Reading a minibinder interface on a MarR family regulator

A proline sits at the start of one helix of our target, an EPS-associated MarR family transcriptional regulator from Pseudomonadota. Beyond its ring come a lysine, an isoleucine, a low patch of alanines and a run of charged side chains, which together make up most of the site. All structures and binding verdicts below come from computation, and none from experiment.

The target sequence is: MTTQRDKLREDVKFRVLRLLQDNPEMSQRALAQAVGISTGGIHYVLNALVEKGMLKLGNFTAAEDKRRYAYVLTPKGIAAKADLTRRFMIRKLAEYDALKAEIEEVRADLSEQDLADIRATLKAGN

The starting design, a 63-residue minibinder, is: WIPWTYDSVKRFLIGIIKDTKASGYSKEETLEALEERAPKFADVITREDLRKLILKFMEEAGY

Here is the predicted structure of the unmutated complex.
Amino acid sequence: MTTQRDKLREDVKFRVLRLLQDNPEMSQRALAQAVGISTGGIHYVLNALVEKGMLKLGNFTAAEDKRRYAYVLTPKGIAAKADLTRRFMIRKLAEYDALKAEIEEVRADLSEQDLADIRATLKAGN
Amino acid sequence: WIPWTYDSVKRFLIGIIKDTKASGYSKEETLEALEERAPKFADVITREDLRKLILKFMEEAGY
């Protein structure tokens, strides 16, 4: 049985692998910001993925950034990302359905004017 | 917990093989990585049949 903490860890793993496949030279600080966790958390996740053989350090990328390493997905990492993509989507679609159901239940307690006011607030405030 | 079917395993393998081929990884590296996942598919396909399927899809992808 997968715990909520386990689901969150899988989501972080998936997001890191996905970002690195699309942006292999992304800095650890940028990764942390994009995933929404601390820089220390990103360090931990990257080291764990390398230890598991899902990432490896590539050669130095372009000349300007000789002190930076690019993390590259291995075939094991590509397979893991594909599996995590499937699991992520199933979980997120289930969460979306549950959220949608709750919103519809609560919406019945609001007038059309209340809903209009709420929509205007979200547009204005982002 | 995600249920696998024979068809979803096939699609999973084809996708990964296409990705690793496009990324320039060797046949041997890709085969090893995919075979390590055999326990995850045990309810759907034997390890021996999985290997046969991987090799078939690798040949079809041009490995």

In the starting model, the binder's first helix lays Phe12, Ile16, Asp19 and Thr20 along the target's helix, between Pro75 and Asp83. The binder's Tyr25 reaches from a loop to the target's Leu73, its second helix faces the target's Lys76 and Ala79, and its N-terminal loop lies by the target's Arg86 and Ile90. Each candidate mutates the incumbent, meaning the best binder so far, and is judged against it.

Problem: The binder's Arg37, in the second helix, rests on the target's Ala79 and forms a salt bridge with Asp83. What does Arg37Phe do?

Solution: It is computed to be favorable and becomes the incumbent. Phe37 lies against both target residues, while the binder's Lys40 ends up near the like-charged target Arg87. Alanine leaves room for a broad ring, and covering that patch is probably worth more than an exposed salt bridge.

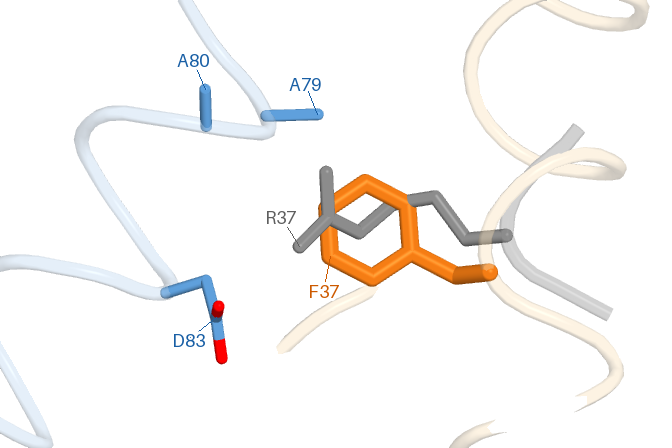
Arg37Phe, with the old side chain in gray, the new one in orange and the target's Ala79, Ala80 and Asp83 in blue. These views use one predicted model apiece and draw its polar contacts as dashes; the text goes by what most predictions agree on, which may be fewer bonds.

Problem: Ser8, in the binder's first helix, has no steady contact with the target. How does Ser8Glu fare?

Solution: This mutation is computed to be favorable and is carried forward. Glu8 forms a salt bridge with the target's Arg86, and its added reach and negative charge likely explain the gain.

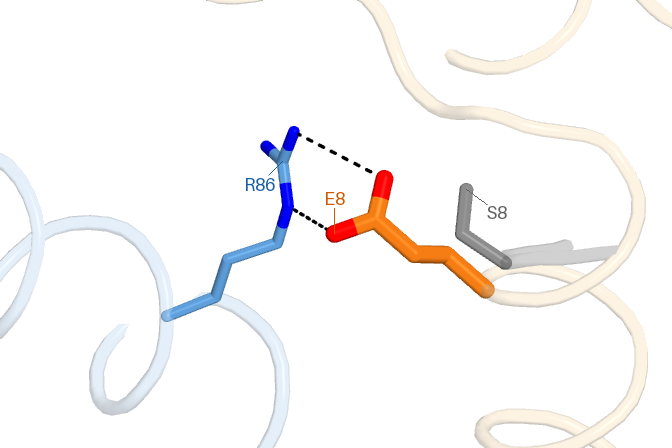
Ser8Glu beside the target's Arg86.

Problem: The binder's Glu36, in the second helix, lies along the target's Lys76 and pairs with its charge. What happens with Glu36Leu?

Solution: The change is computed to be neutral, so Glu36 stays. Leucine keeps the contact with Lys76 without the salt bridge, which suggests that this charge pair adds little.

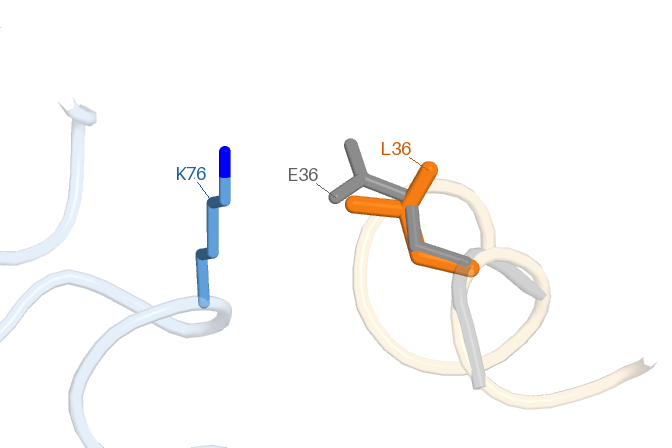
Glu36Leu beside the target's Lys76.

Problem: Phe57, in the binder's third helix, lies outside the interface. Does Phe57Leu matter?

Solution: It comes out about level and is not kept. Leu57 also makes no steady target contact, and small packing shifts elsewhere have no net effect.

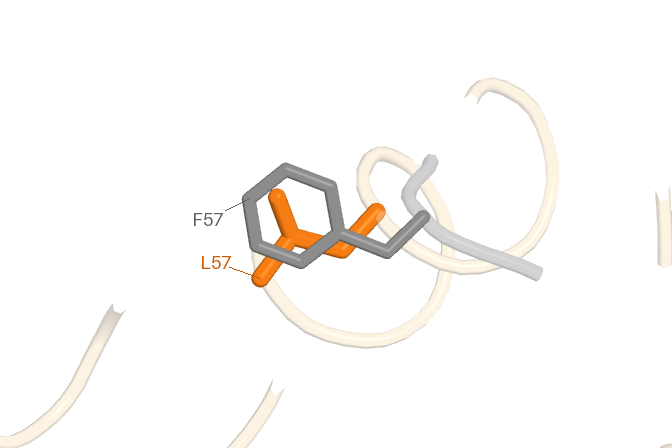
Phe57Leu, with no target residue close enough to draw.

Problem: The binder's Trp1 has no steady partner, Ile16 touches the target's Ile78 and Ala79, and Asp19 grazes the target's Gln21 and Ile78. What comes of Trp1Asp/Ile16Val/Asp19Thr?

Solution: The trio is computed to be favorable and gives a new incumbent. Asp1 brushes the target's Arg87, Val16 sits on Ala79, and Thr19 settles against Ile78, as do the binder's Thr20 and Tyr25. A closer fit around that isoleucine may help, but this candidate cannot assign credit to any one mutation.

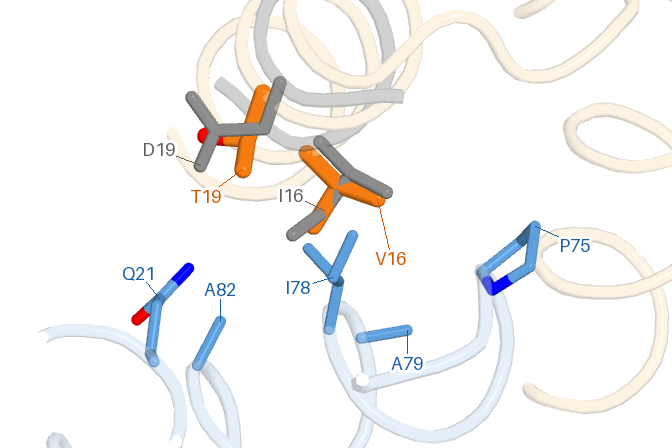
Ile16Val and Asp19Thr with the target's Gln21, Pro75, Ile78, Ala79 and Ala82.

Problem: The binder's Glu8 pairs with the target's Arg86. What does Glu8Tyr bring?

Solution: It is computed to be unfavorable, and Glu8 remains. Tyrosine leans on Arg86 but cannot form a salt bridge, and the binder's Ile2 and Trp4 lose contacts with the same arginine. The glutamate may both match the arginine's charge and position it for the N-terminal loop.

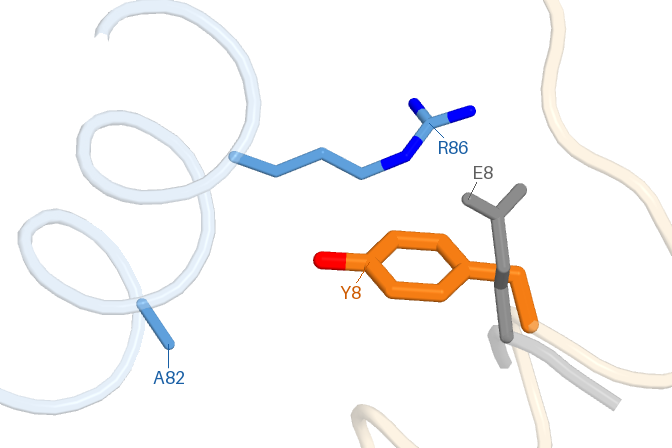
Glu8Tyr with the target's Ala82 and Arg86.

Problem: The binder's Thr19 rests against the target's Ile78. What if Thr19Asp restores the starting residue?

Solution: The reversal is computed to be neutral, and Thr19 stays. Asp19 only skims the target's Gln21 and Ile78. The earlier trio's gain therefore probably comes from Trp1Asp, Ile16Val or both.

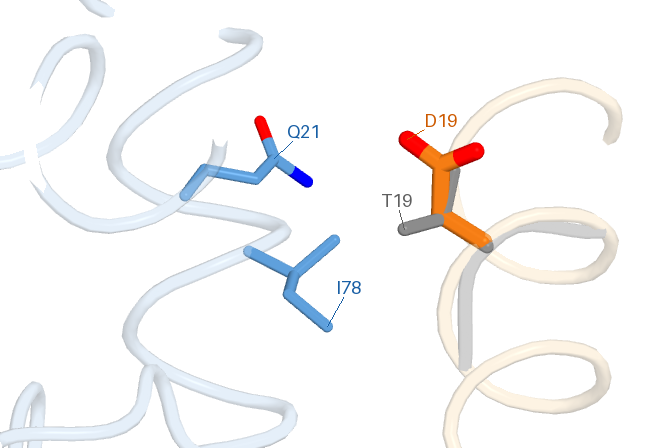
Thr19Asp with the target's Gln21 and Ile78.

Problem: The binder's Thr19 touches the target's Ile78, Phe37 covers the target's Ala79 and Asp83, and Met58 in the third helix has no steady partner. How does Thr19Pro/Phe37Tyr/Met58Ala compare?

Solution: It roughly ties with the incumbent, which stands. Pro19 still meets Ile78, and Tyr37 adds hydrogen bonding to the backbone of the target's Ala79 and Ala80. However, the binder's Tyr25 comes off Ile78 and its Lys40 no longer lies against Asp83, so gains and losses may cancel.

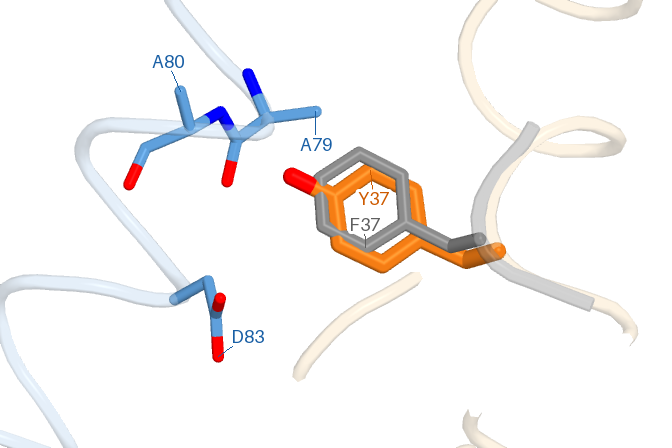
Phe37Tyr with the target's Ala79, Ala80 and Asp83.

Problem: Ser23, in the binder's first helix, just reaches the target's Ile78. With Phe37 and Met58 placed as before, what does Ser23Asn/Phe37Tyr/Met58Ala do?

Solution: This set is also computed to be neutral and is left behind. Asn23 stays at the margin, Tyr37 makes the same backbone hydrogen bonds, and Lys40 again loses its packing against the target's Asp83. Both candidates suggest that the ring is the useful feature at position 37.

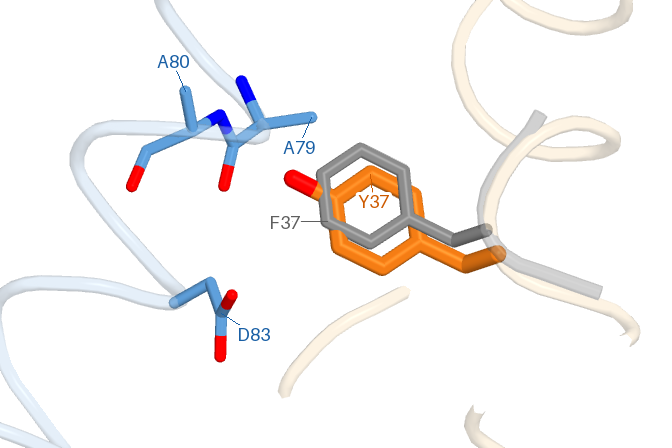
Phe37Tyr in this candidate, beside the target's Ala79, Ala80 and Asp83.

Problem: The binder's Thr20 nestles against the target's Pro75 and Ile78. What is the effect of Thr20Pro?

Solution: The mutation is computed to be unfavorable and is dropped. Pro20 loses Pro75 and hardly reaches Ile78, and the binder's Tyr25 also slips off Ile78. Proline lacks the backbone NH that helices use, but since a candidate with Pro19 holds level, lost packing at this particular spot is probably part of the cost.

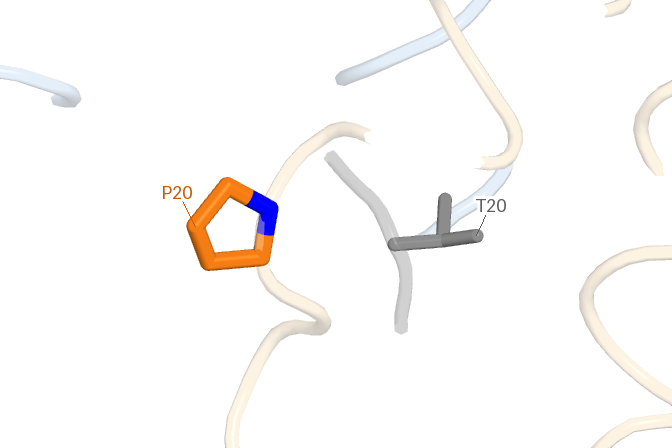
Thr20Pro, with the old binder laid onto the new pose and no target residue close enough to draw.

Problem: The binder's Thr19 contacts the target's Ile78 with a short side chain. What about the longer Thr19Gln?

Solution: The computed result is essentially unchanged, so the incumbent holds. Gln19 keeps the Ile78 contact and hydrogen bonds to the target's Gln21. At the rim of an interface, such a bond may simply replace one with water.

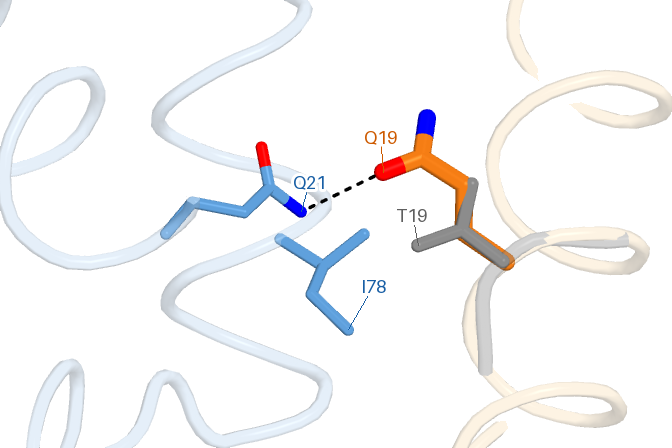
Thr19Gln with the target's Gln21 and Ile78.

Problem: The binder's Phe57 still has no steady target contact. How does Phe57Leu behave in the current incumbent?

Solution: Again it is computed to be neutral and is not adopted. Leu57 remains outside the interface.

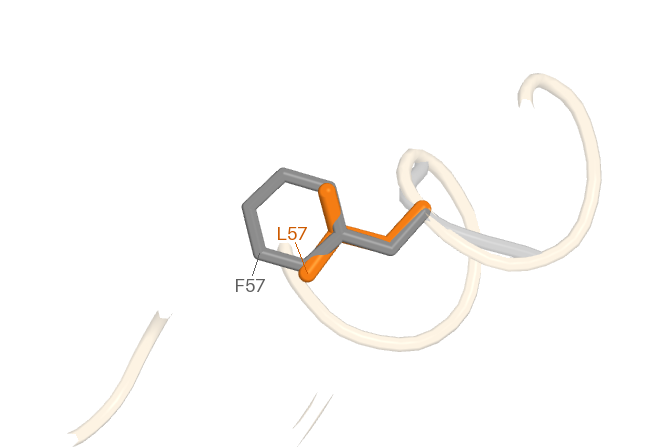
Phe57Leu, with no target residue within drawing range.

Problem: The binder's Thr20 sits against the target's Pro75 and Ile78. What follows from Thr20Tyr?

Solution: It is computed to be strongly unfavorable, and Thr20 stays. The binder can no longer be placed reliably on the target, so there are no new contacts to read. A likely explanation is that tyrosine is too large for the space threonine occupies.

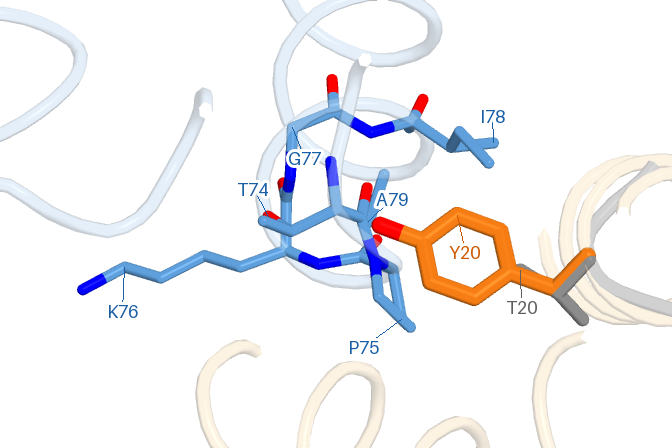
Thr20Tyr laid onto the earlier design's pose, with the target's Thr74 through Ala79.

Problem: The binder's Tyr25 lies against the target's Lys56, Thr74, Pro75 and Ile78, and hydrogen bonds to the backbone of Leu73. How does Tyr25Asp turn out?

Solution: This candidate is computed to be strongly unfavorable and is discarded. Asp25 forms a salt bridge with Lys56 but loses the tyrosine's other contacts. The pose shifts, with the binder's Phe12 and Val16 losing contacts on the target's helix as Trp4 moves onto the alanines. The tyrosine appears to be an anchor that a charge pair cannot replace.

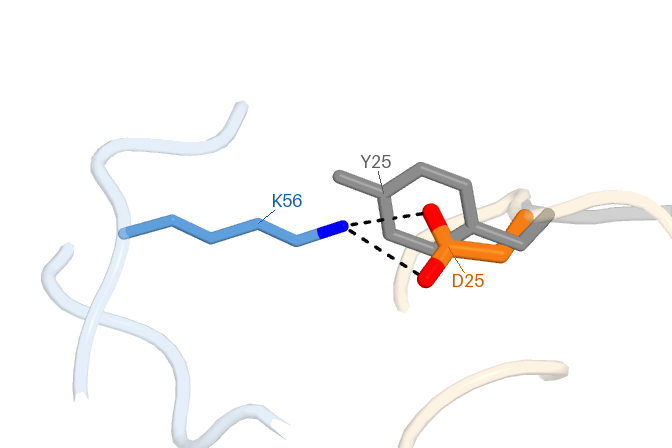
Tyr25Asp with the target's Lys56, the old binder laid onto the new pose.

Problem: The binder's Ser23 and Glu29 graze the target's Ile78 and Pro75 respectively, and Glu36 pairs with the target's Lys76. What does Ser23Trp/Glu29Ile/Glu36Asp yield?

Solution: The combination is computed to be neutral, leaving the incumbent in place. Trp23 spreads over the target's Gln21, Leu73 and Ile78, and Ile29 meets Pro75. Meanwhile the shorter Asp36 loses Lys76 and the binder's Thr20 comes off Ile78, which may offset the new hydrophobic contacts.

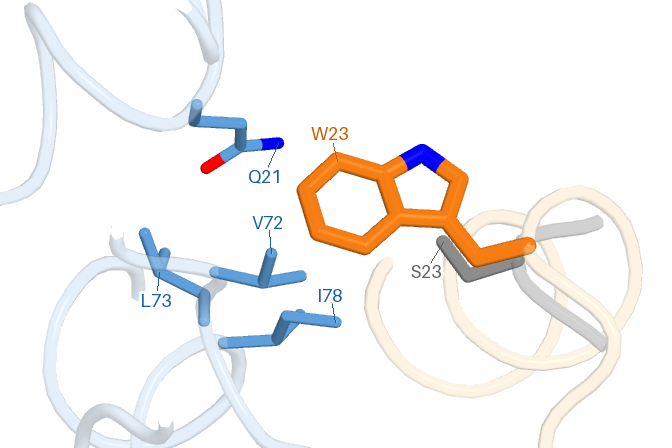
Ser23Trp with the target's Gln21, Val72, Leu73 and Ile78.

Problem: Glu35, in the binder's second helix, has no steady partner on the target. Does Glu35Met change anything?

Solution: It makes no appreciable computed difference and is not kept. Methionine finds no partner either.

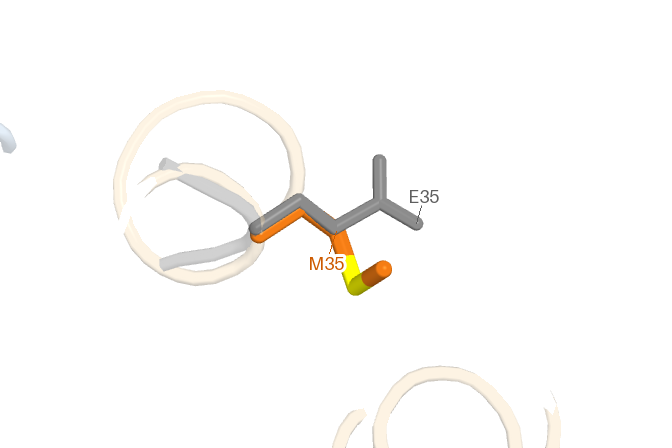
Glu35Met, with no target residue near enough to show.

Problem: The binder's Thr19 touches the target's Ile78, while its Glu32 and Phe57 make no steady contact. Where does Thr19Ala/Glu32Asp/Phe57Leu land?

Solution: It is computed to be neutral, and the incumbent carries on. Ala19 only brushes Ile78, and Asp32 and Leu57 stay out of the interface. Position 19 again seems undemanding.

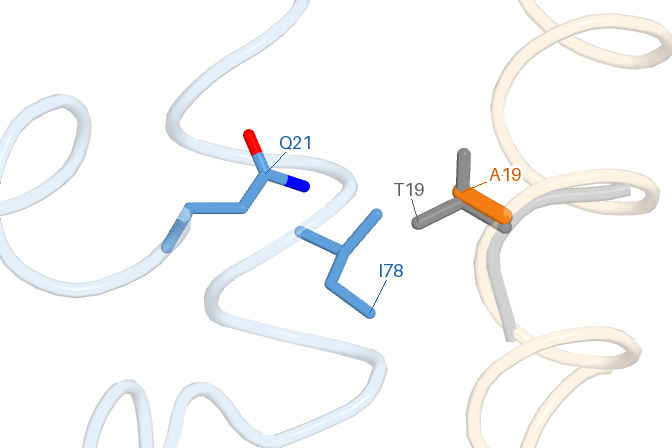
Thr19Ala with the target's Gln21 and Ile78.

Problem: The binder's Val16 sits on the target's Ala79. What happens with Val16Leu?

Solution: The mutation is computed to be unfavorable, so Val16 remains. Leu16 touches the target's Ile78 as well as Ala79, but the binder's Thr20 and Tyr25 lose Ile78, and Phe12 loses the target's Asp83. The longer side chain may prop the helices apart at its neighbors' expense.

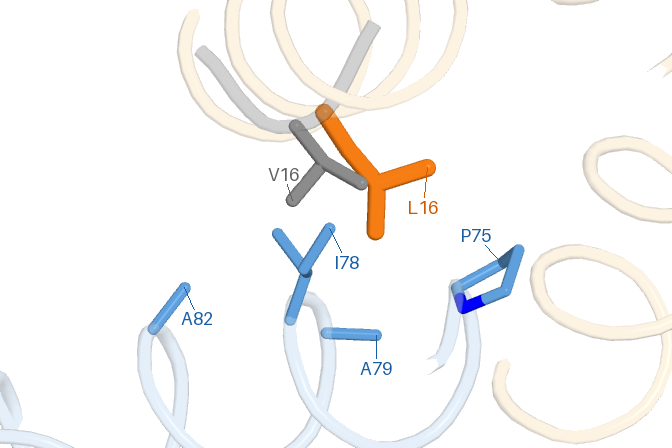
Val16Leu with the target's Pro75, Ile78, Ala79 and Ala82.

The best design overall carries Trp1Asp/Ser8Glu/Ile16Val/Asp19Thr/Arg37Phe. It is computed to be far more favorable than the start, and its interface is predicted with confidence.

Its sequence is: DIPWTYDEVKRFLIGVIKTTKASGYSKEETLEALEEFAPKFADVITREDLRKLILKFMEEAGY

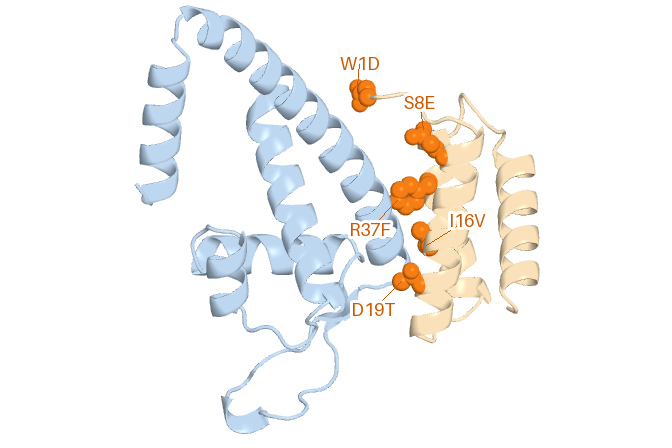
The whole final complex, with the target in pale blue, the binder in pale orange and side chains that differ from the start as orange spheres.

For this target, the predictions favor a close, mostly nonpolar fit over its Pro75, Ile78 and alanine patch. On the binder, that means a tyrosine at 25 for packing and a backbone hydrogen bond, compact side chains such as valine at 16 and threonine at 20, and an aromatic ring at 37. Phe12 also covers the patch, although no candidate tests it. The charge with the clearest predicted value is a glutamate at 8, facing the target's Arg86.

Binder positions 19, 23 and 36 appear more forgiving, and extra contacts at the rim bring no evident predicted gain. The models argue against proline or a bulky ring at 20, leucine at 16, giving up the acid at 8, and trading the ring at 25 for a salt bridge.